# Shaping a minibinder for a Paenibacillus UPF0102 protein

A histidine projects from a helix of the target, the UPF0102 protein A3842_02455 from Paenibacillus, offering a ring that can both hydrogen-bond and nestle among hydrophobic side chains. Our starting design, an 81-residue minibinder, meets this helix mainly through its own helices 2 and 4.

Target sequence: MSEVSSEEPYTRKQKGADGEKAAQQYLTAQGYRIIECNWRCRSGELDIIAEYGEVLVFIEVRSRSGSPLQGTPEESVDERKIRQVRATAQVYMHMKNAYERRVSFDVITVMLNEGRSIASLHHIREAF

Starting binder: EIDFDEYRRERGFSADPKGIVMLLLSFDAEPPDFTPETVREFERAYEYAMERVRDPRERRFLRFVRREYRAQARFFARRRR

That histidine is the target's His94, and the binder surrounds it with Lys18, Val21, Met22, Leu25 and Phe61. Further along the helix, the target presents the charged Glu79, Arg83 and Arg86. Each trial makes substitutions in the binder, starting from the best design so far, and is compared with that design. All structures, and all verdicts on whether binding rises, falls or holds, are computed rather than measured.

Trial 1. With leucine 25 changed to tyrosine and glutamate 58 to methionine, the binder is predicted to hold the target far more loosely. Leu25 originally rests against the target's Gln90, Val91 and His94, and Glu58 against its Tyr99. The variant cannot be placed reliably, so its contacts are unknown. Burying a tyrosine hydroxyl may be costly, but either substitution could be responsible.

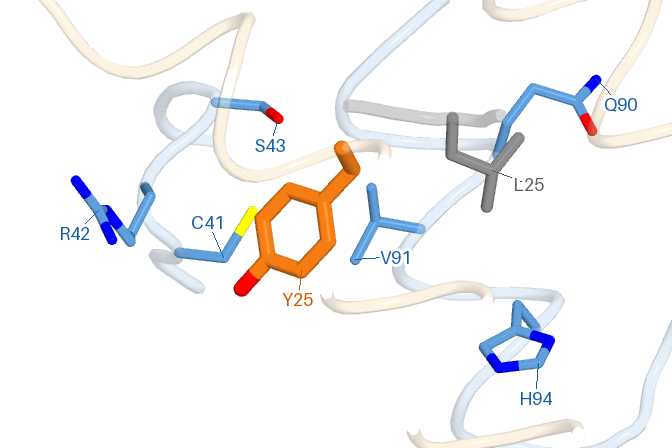
Leucine 25 to tyrosine, with the old side chain gray, the new one orange, and target residues including Gln90, Val91 and His94 blue. In every panel, a dashed line is a polar contact in that particular model; some don't hold up in repeat predictions, and the text doesn't count them.

Trial 2. Glutamate 68 to glutamine is a predicted loss for binding. Glu68, on helix 4, forms a salt bridge with the target's Arg86, whereas glutamine only grazes Arg86 and Gln90. The two side chains are nearly the same size, which suggests that the negative charge is what counts.

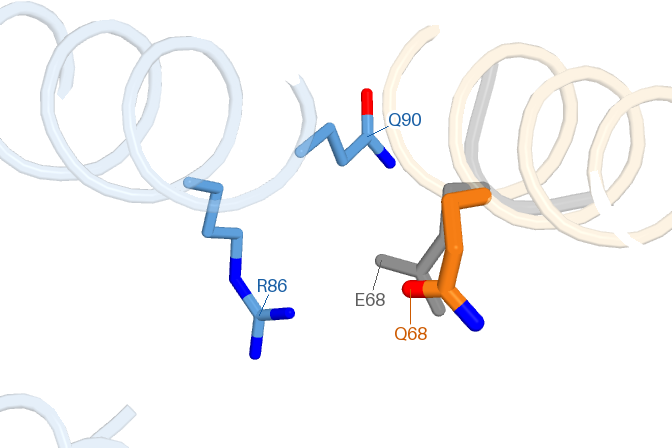
Glutamate 68 to glutamine, beside the target's Arg86 and Gln90.

Trial 3. Glutamine 72 to glutamate appears highly detrimental to modelled binding. Gln72 lies against the target's Arg83, so an acid might seem a natural partner. Yet the variant finds no dependable position on the target, and the contacts do not explain why.

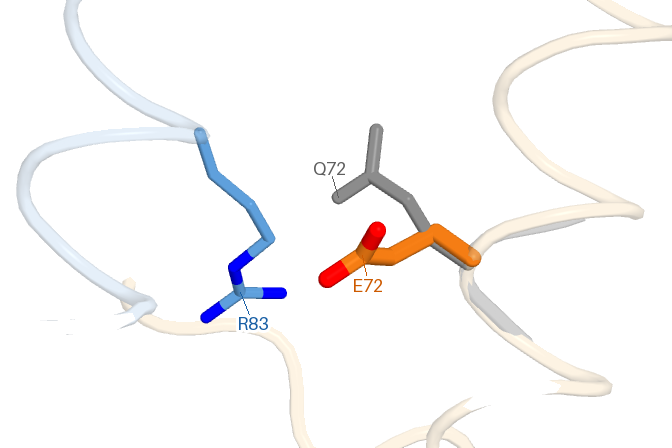
Glutamine 72 to glutamate, overlaid on the earlier design's pose near the target's Arg83.

Trial 4. Changing arginine 57 to histidine and glutamate 68 to asparagine is expected to loosen binding. His57 hydrogen-bonds to the target's Glu100, which arginine simply leans on. Asn68 hydrogen-bonds to the target's Gln90 but gives up the salt bridge to Arg86. As in trial 2, the missing charge is a plausible cause, though His57 may contribute.

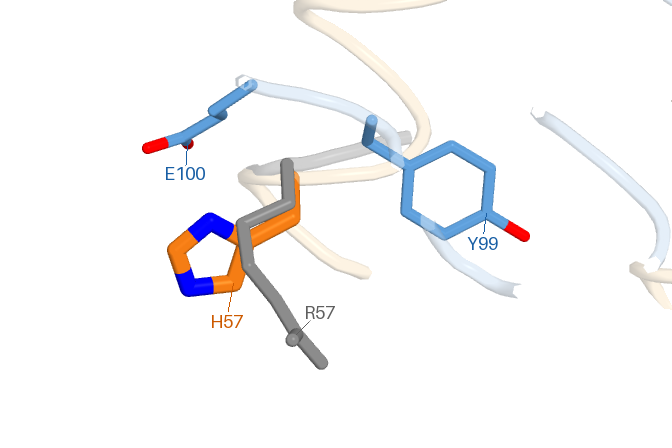
Arginine 57 to histidine, with the target's Tyr99 and Glu100.

Trial 5. Leucine 25 to histidine with arginine 79 to histidine is a large computed loss for binding. The first puts a polar ring where leucine meets the target's Gln90, Val91 and His94. The second removes the binder arginine that pairs with the target's Glu79. Both could hurt, and there is no trustworthy complex to inspect.

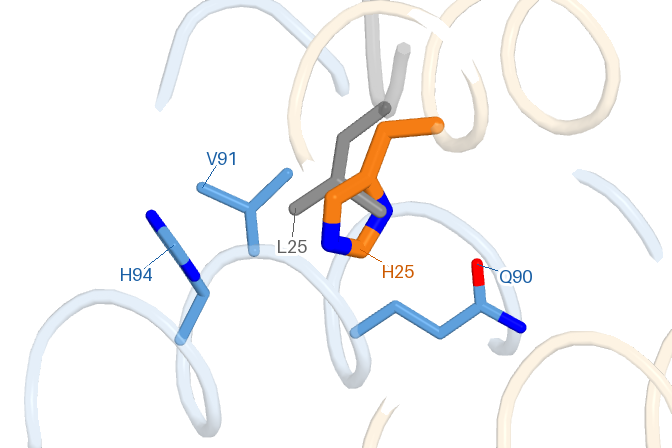
Leucine 25 to histidine, with the target's Gln90, Val91 and His94.

Trial 6. Proline 31 to methionine appears beneficial to predicted binding. Pro31, in a binder loop, touches the target's Arg80, while methionine just brushes Arg83. The more telling change is nearby, where the binder's Asp28 gains a salt bridge and a backbone hydrogen bond to Arg83. Removing the rigid proline may let this stretch settle differently. Met31 is carried forward.

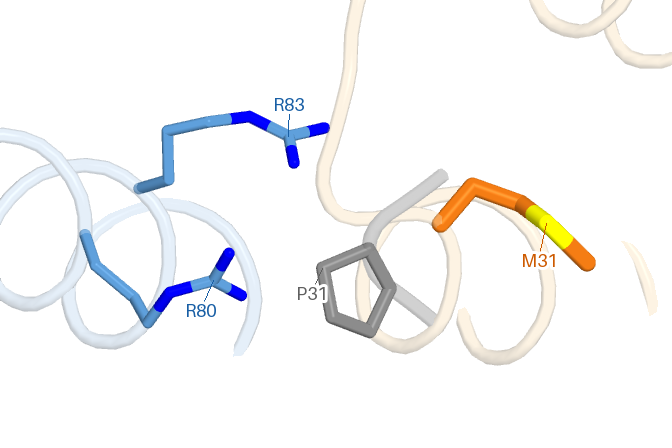
Proline 31 to methionine, near the target's Arg80 and Arg83.

Trial 7. With valine 21 changed to leucine and tyrosine 69 to isoleucine, the modelled hold on the target is much looser. Val21 sits against the target's His94, while Tyr69 has no steady partner across the interface. The variant's placement is uncertain. Leucine might crowd the histidine, or losing the tyrosine might disturb the binder's own fold.

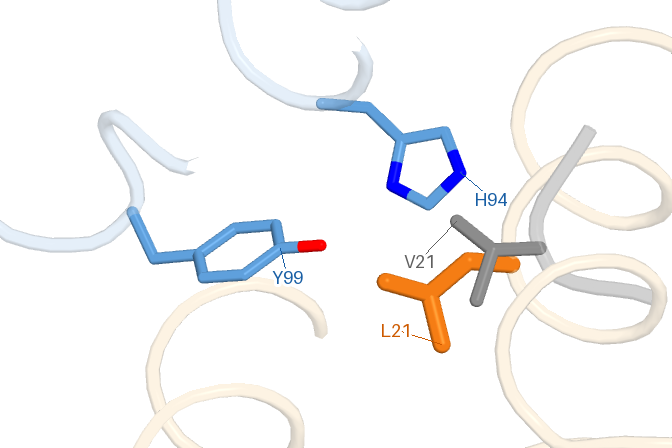
Valine 21 to leucine, with the target's His94 and Tyr99.

Trial 8. Lysine 18 to asparagine with valine 21 to glutamine is a major loss for predicted binding. Lys18 lies along the target's His94 and hydrogen-bonds to both it and Asn97, and Val21 adds a nonpolar contact with His94. No convincing complex emerges with the two amides, perhaps because they offer neither lysine's reach nor valine's greasy surface.

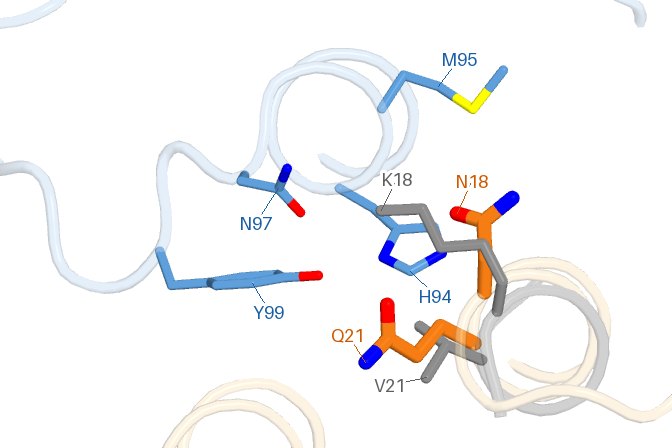
Lysine 18 to asparagine and valine 21 to glutamine, overlaid on the earlier design's pose by the target's His94, Met95, Asn97 and Tyr99.

Trial 9. Alanine 29 to isoleucine with phenylalanine 64 to arginine appears to help computed binding. Ile29 fits against the target's Ser43 and Ala87, which alanine hardly reaches. Arg64 trades phenylalanine's contact with the target's Met93 for hydrogen bonds to the backbone of Tyr99 and Arg101, a good use of a long side chain rich in donors. The binder's Glu68 also gains a hydrogen bond to the target's Gln90, while Asp28 loses its salt bridge. The credit cannot be divided, and both substitutions are kept.

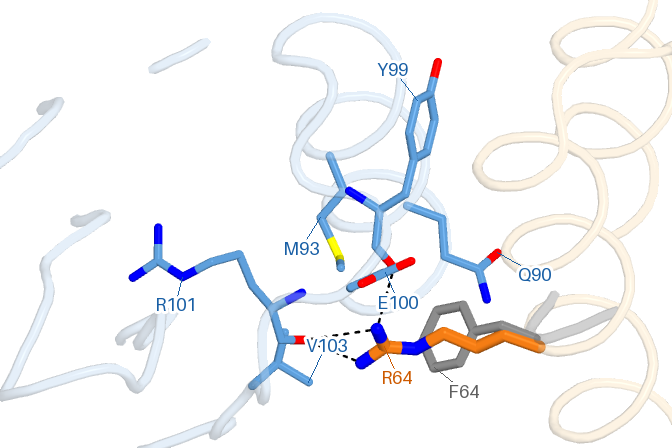
Phenylalanine 64 to arginine, among target residues including Met93, Tyr99 and Arg101.

Trial 10. After changing phenylalanine 75 to arginine, the binder is predicted to bind about as well as the best design so far. Neither side chain makes lasting contact with the target, which probably explains the tolerance. Nearby, the binder's Gln72 picks up contact with the target's Arg83 as Phe76 lets go of Glu79 and Arg83. Phe75 stays.

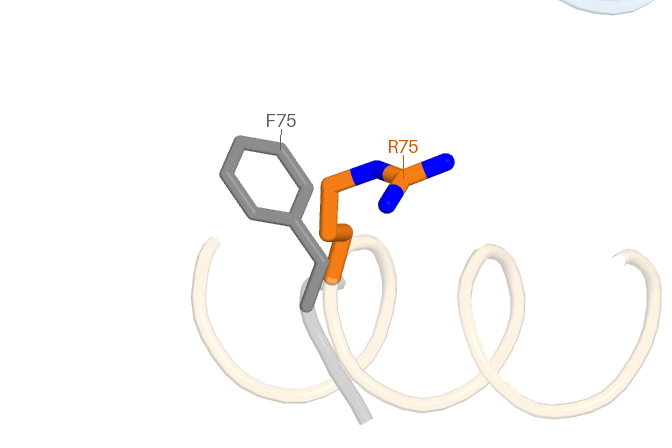
Phenylalanine 75 to arginine, with no target residue close enough to draw.

Trial 11. Glutamate 58 to asparagine with arginine 60 to lysine is a heavy loss for modelled binding. Asn58 keeps a hydrogen bond to the target's Tyr99 but no longer nestles against it. Lys60 preserves the salt bridge to the target's Glu100 and lies against that residue too. Elsewhere, the binder's Glu68 loses its hydrogen bond to Gln90. These modest shifts do not fully explain so large a drop.

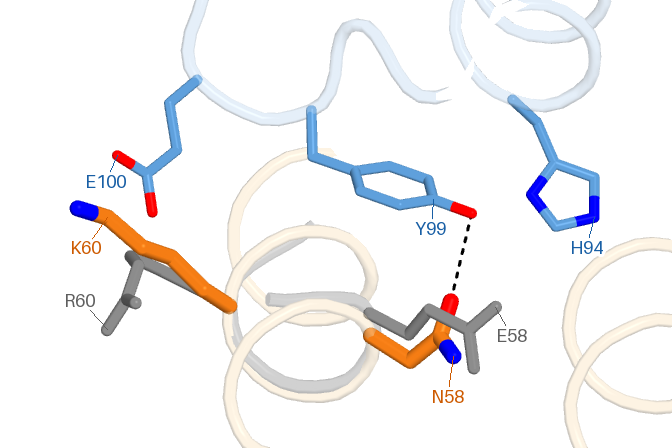
Glutamate 58 to asparagine and arginine 60 to lysine, with the target's His94, Tyr99 and Glu100.

Trial 12. Arginine 57 to threonine with valine 65 to leucine appears detrimental to predicted binding. Thr57 contacts the target's Tyr99 and Glu100 more fully than arginine does and hydrogen-bonds to Glu100. Leu65 meets the target's Gln90, as valine does. The contacts reveal no clear penalty, although the larger leucine may fit less comfortably.

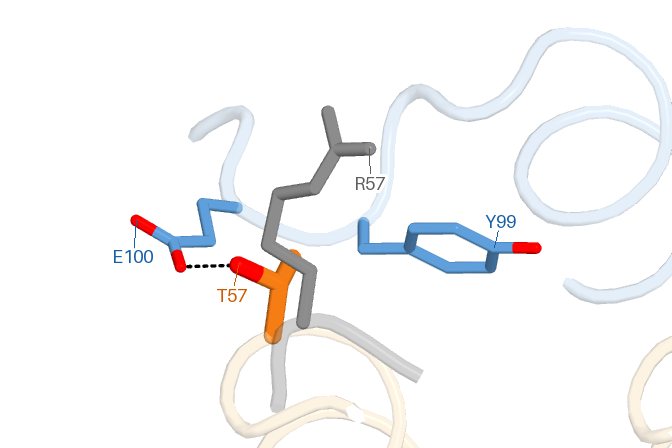
Arginine 57 to threonine, beside the target's Tyr99 and Glu100.

Trial 13. Changing arginine 11 to tryptophan and lysine 18 to leucine is expected to loosen binding greatly. Arg11, on helix 1, only skims the target's Arg42, while Lys18 is closely engaged with its His94. The variant has no reliable docking position. Leucine's side chain cannot hydrogen-bond, which may matter here, but the bulky tryptophan cannot be ruled out.

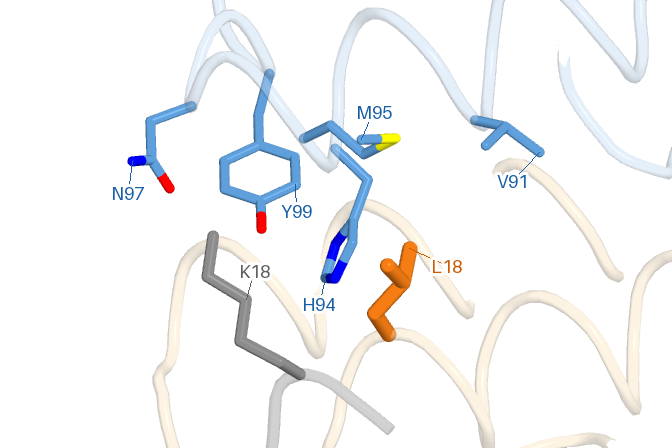
Lysine 18 to leucine, with target residues including His94, Asn97 and Tyr99.

Trial 14. Phenylalanine 34 to leucine with glutamate 58 to leucine is a predicted gain for binding. Leu34 keeps the binder loop's contact with the target's Arg83, and Leu58 stays against the target's Tyr99 without glutamate's hydrogen bond. Arg83 regains its salt bridge with the binder's Asp28 and adds a hydrogen bond with Gln72. The smaller Leu34 may give that arginine room, and Leu58 may suit the tyrosine ring, but neither is tested alone. Both are carried forward.

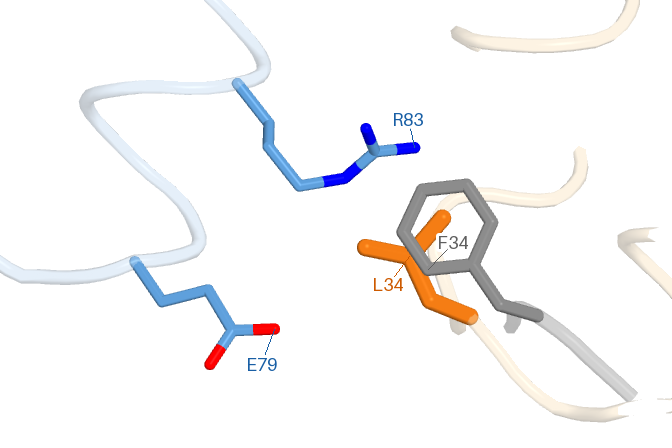
Phenylalanine 34 to leucine, near the target's Glu79 and Arg83.

Trial 15. Lysine 18 to arginine with phenylalanine 61 to valine appears very harmful to computed binding. Arg18 retains lysine's links to the target's His94 and Asn97, though not to Tyr99. Phe61 spans the target's Gln90, Met93, His94 and Tyr99, whereas valine reaches only Tyr99. The binder's Arg64 also loses its bond to the Arg101 backbone, and Val65 leaves Gln90, although Arg11 now meets the target's Arg42. A gap left by the missing ring is a likely, unproven, cause.

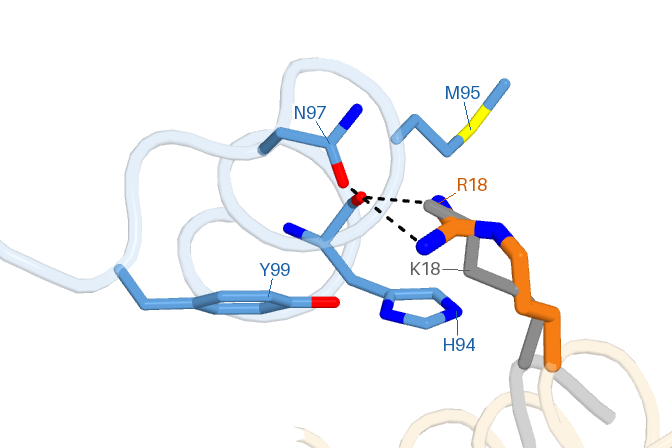
Lysine 18 to arginine, with the target's His94, Met95, Asn97 and Tyr99.

Trial 16. With methionine 22 changed to glutamate and arginine 57 to phenylalanine, predicted binding is looser. Met22 covers the target's Val91 and His94, but glutamate makes only glancing contact with His94. The binder's Lys18 and Phe61 lose touch with Tyr99 and His94 respectively, while Phe57 settles against the target's Glu100 and Glu68 against its Arg86. A charge is probably a poor match for the nonpolar surface at Val91, though the two effects are not separated.

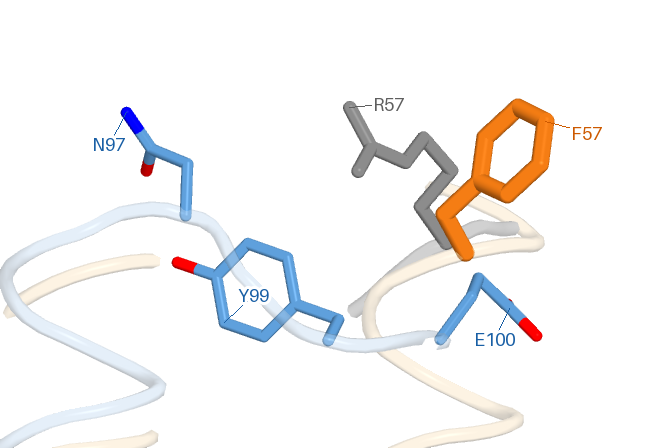
Arginine 57 to phenylalanine, by the target's Asn97, Tyr99 and Glu100.

Trial 17. Leucine 25 to phenylalanine with aspartate 28 to asparagine is computed to be roughly binding-neutral. Phe25 keeps leucine's contacts with the target's Gln90, Val91 and His94, while Asn28 forfeits the salt bridge to Arg83. The binder's Ile29 gains contacts with the target's Gln84 and Thr88, and Arg11 with Arg42, but Phe61 slips off His94 and Glu68 loses its salt bridge. Gains and losses may cancel, and neither substitution is kept.

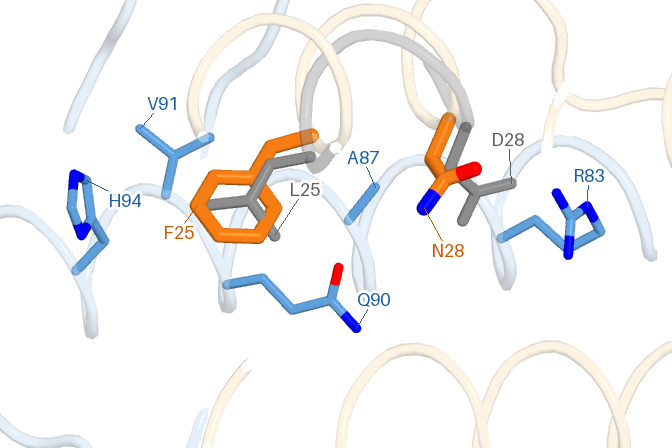
Leucine 25 to phenylalanine and aspartate 28 to asparagine, with the target's Arg83, Ala87, Gln90, Val91 and His94.

Trial 18. Valine 21 to lysine with tyrosine 69 to phenylalanine appears strongly detrimental to modelled binding. A long, charged side chain replaces the valine beside the target's His94, and Tyr69, in faint contact with the target's Arg83, loses its hydroxyl. The variant cannot be positioned with confidence. Every replacement of Val21 fares badly, suggesting a snug nonpolar site, but each comes with a second substitution.

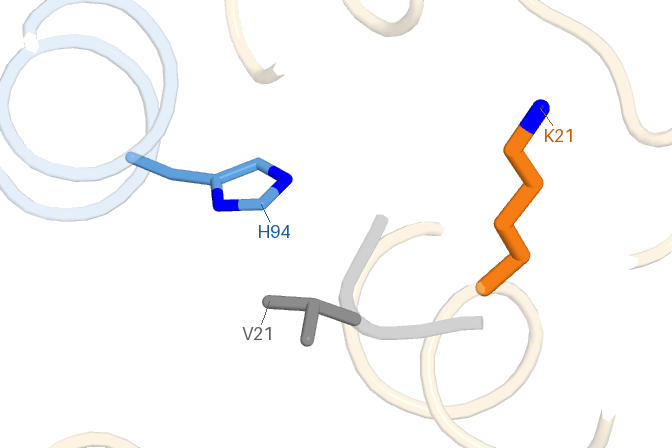
Valine 21 to lysine, overlaid on the earlier design's pose next to the target's His94.

The best design overall comes from trial 14. It carries Ile29, Met31, Leu34, Leu58 and Arg64, has a confidently modelled interface, and is predicted to bind far better than the start.

Final binder: EIDFDEYRRERGFSADPKGIVMLLLSFDIEMPDLTPETVREFERAYEYAMERVRDPRLRRFLRRVRREYRAQARFFARRRR

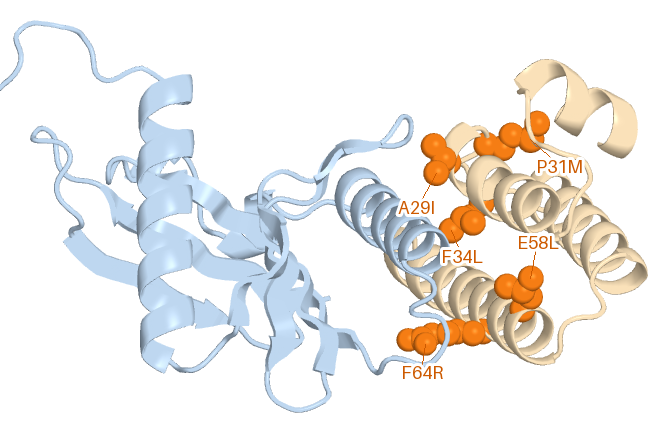
The final complex, with the target pale blue, the binder pale orange, and side chains that differ from the start as orange spheres.

Around the target's His94 and Val91, the predictions favor a nonpolar cradle: compact Val21, Met22, leucine or phenylalanine at 25, and the broad ring of Phe61, with Lys18 adding hydrogen bonds. At the target's loop from Tyr99 to Arg101, they favor Leu58 against the tyrosine, Arg60 paired with Glu100, and Arg64 reaching the backbone.

The target's arginines are best met by well-placed partners: the acid Glu68 for Arg86, and Asp28, neutral Gln72 and Leu34 for Arg83. Nearby on the binder, the predictions prefer methionine to proline at 31, and Ile29 fills the space by the target's Ser43 and Ala87.

The clearest things to avoid are removing the charge at binder position 68 and placing glutamate at 72. Paired substitutions also argue, less directly, against replacing Lys18, enlarging Val21, shrinking Phe61, or putting polar side chains at 21, 22 or 25.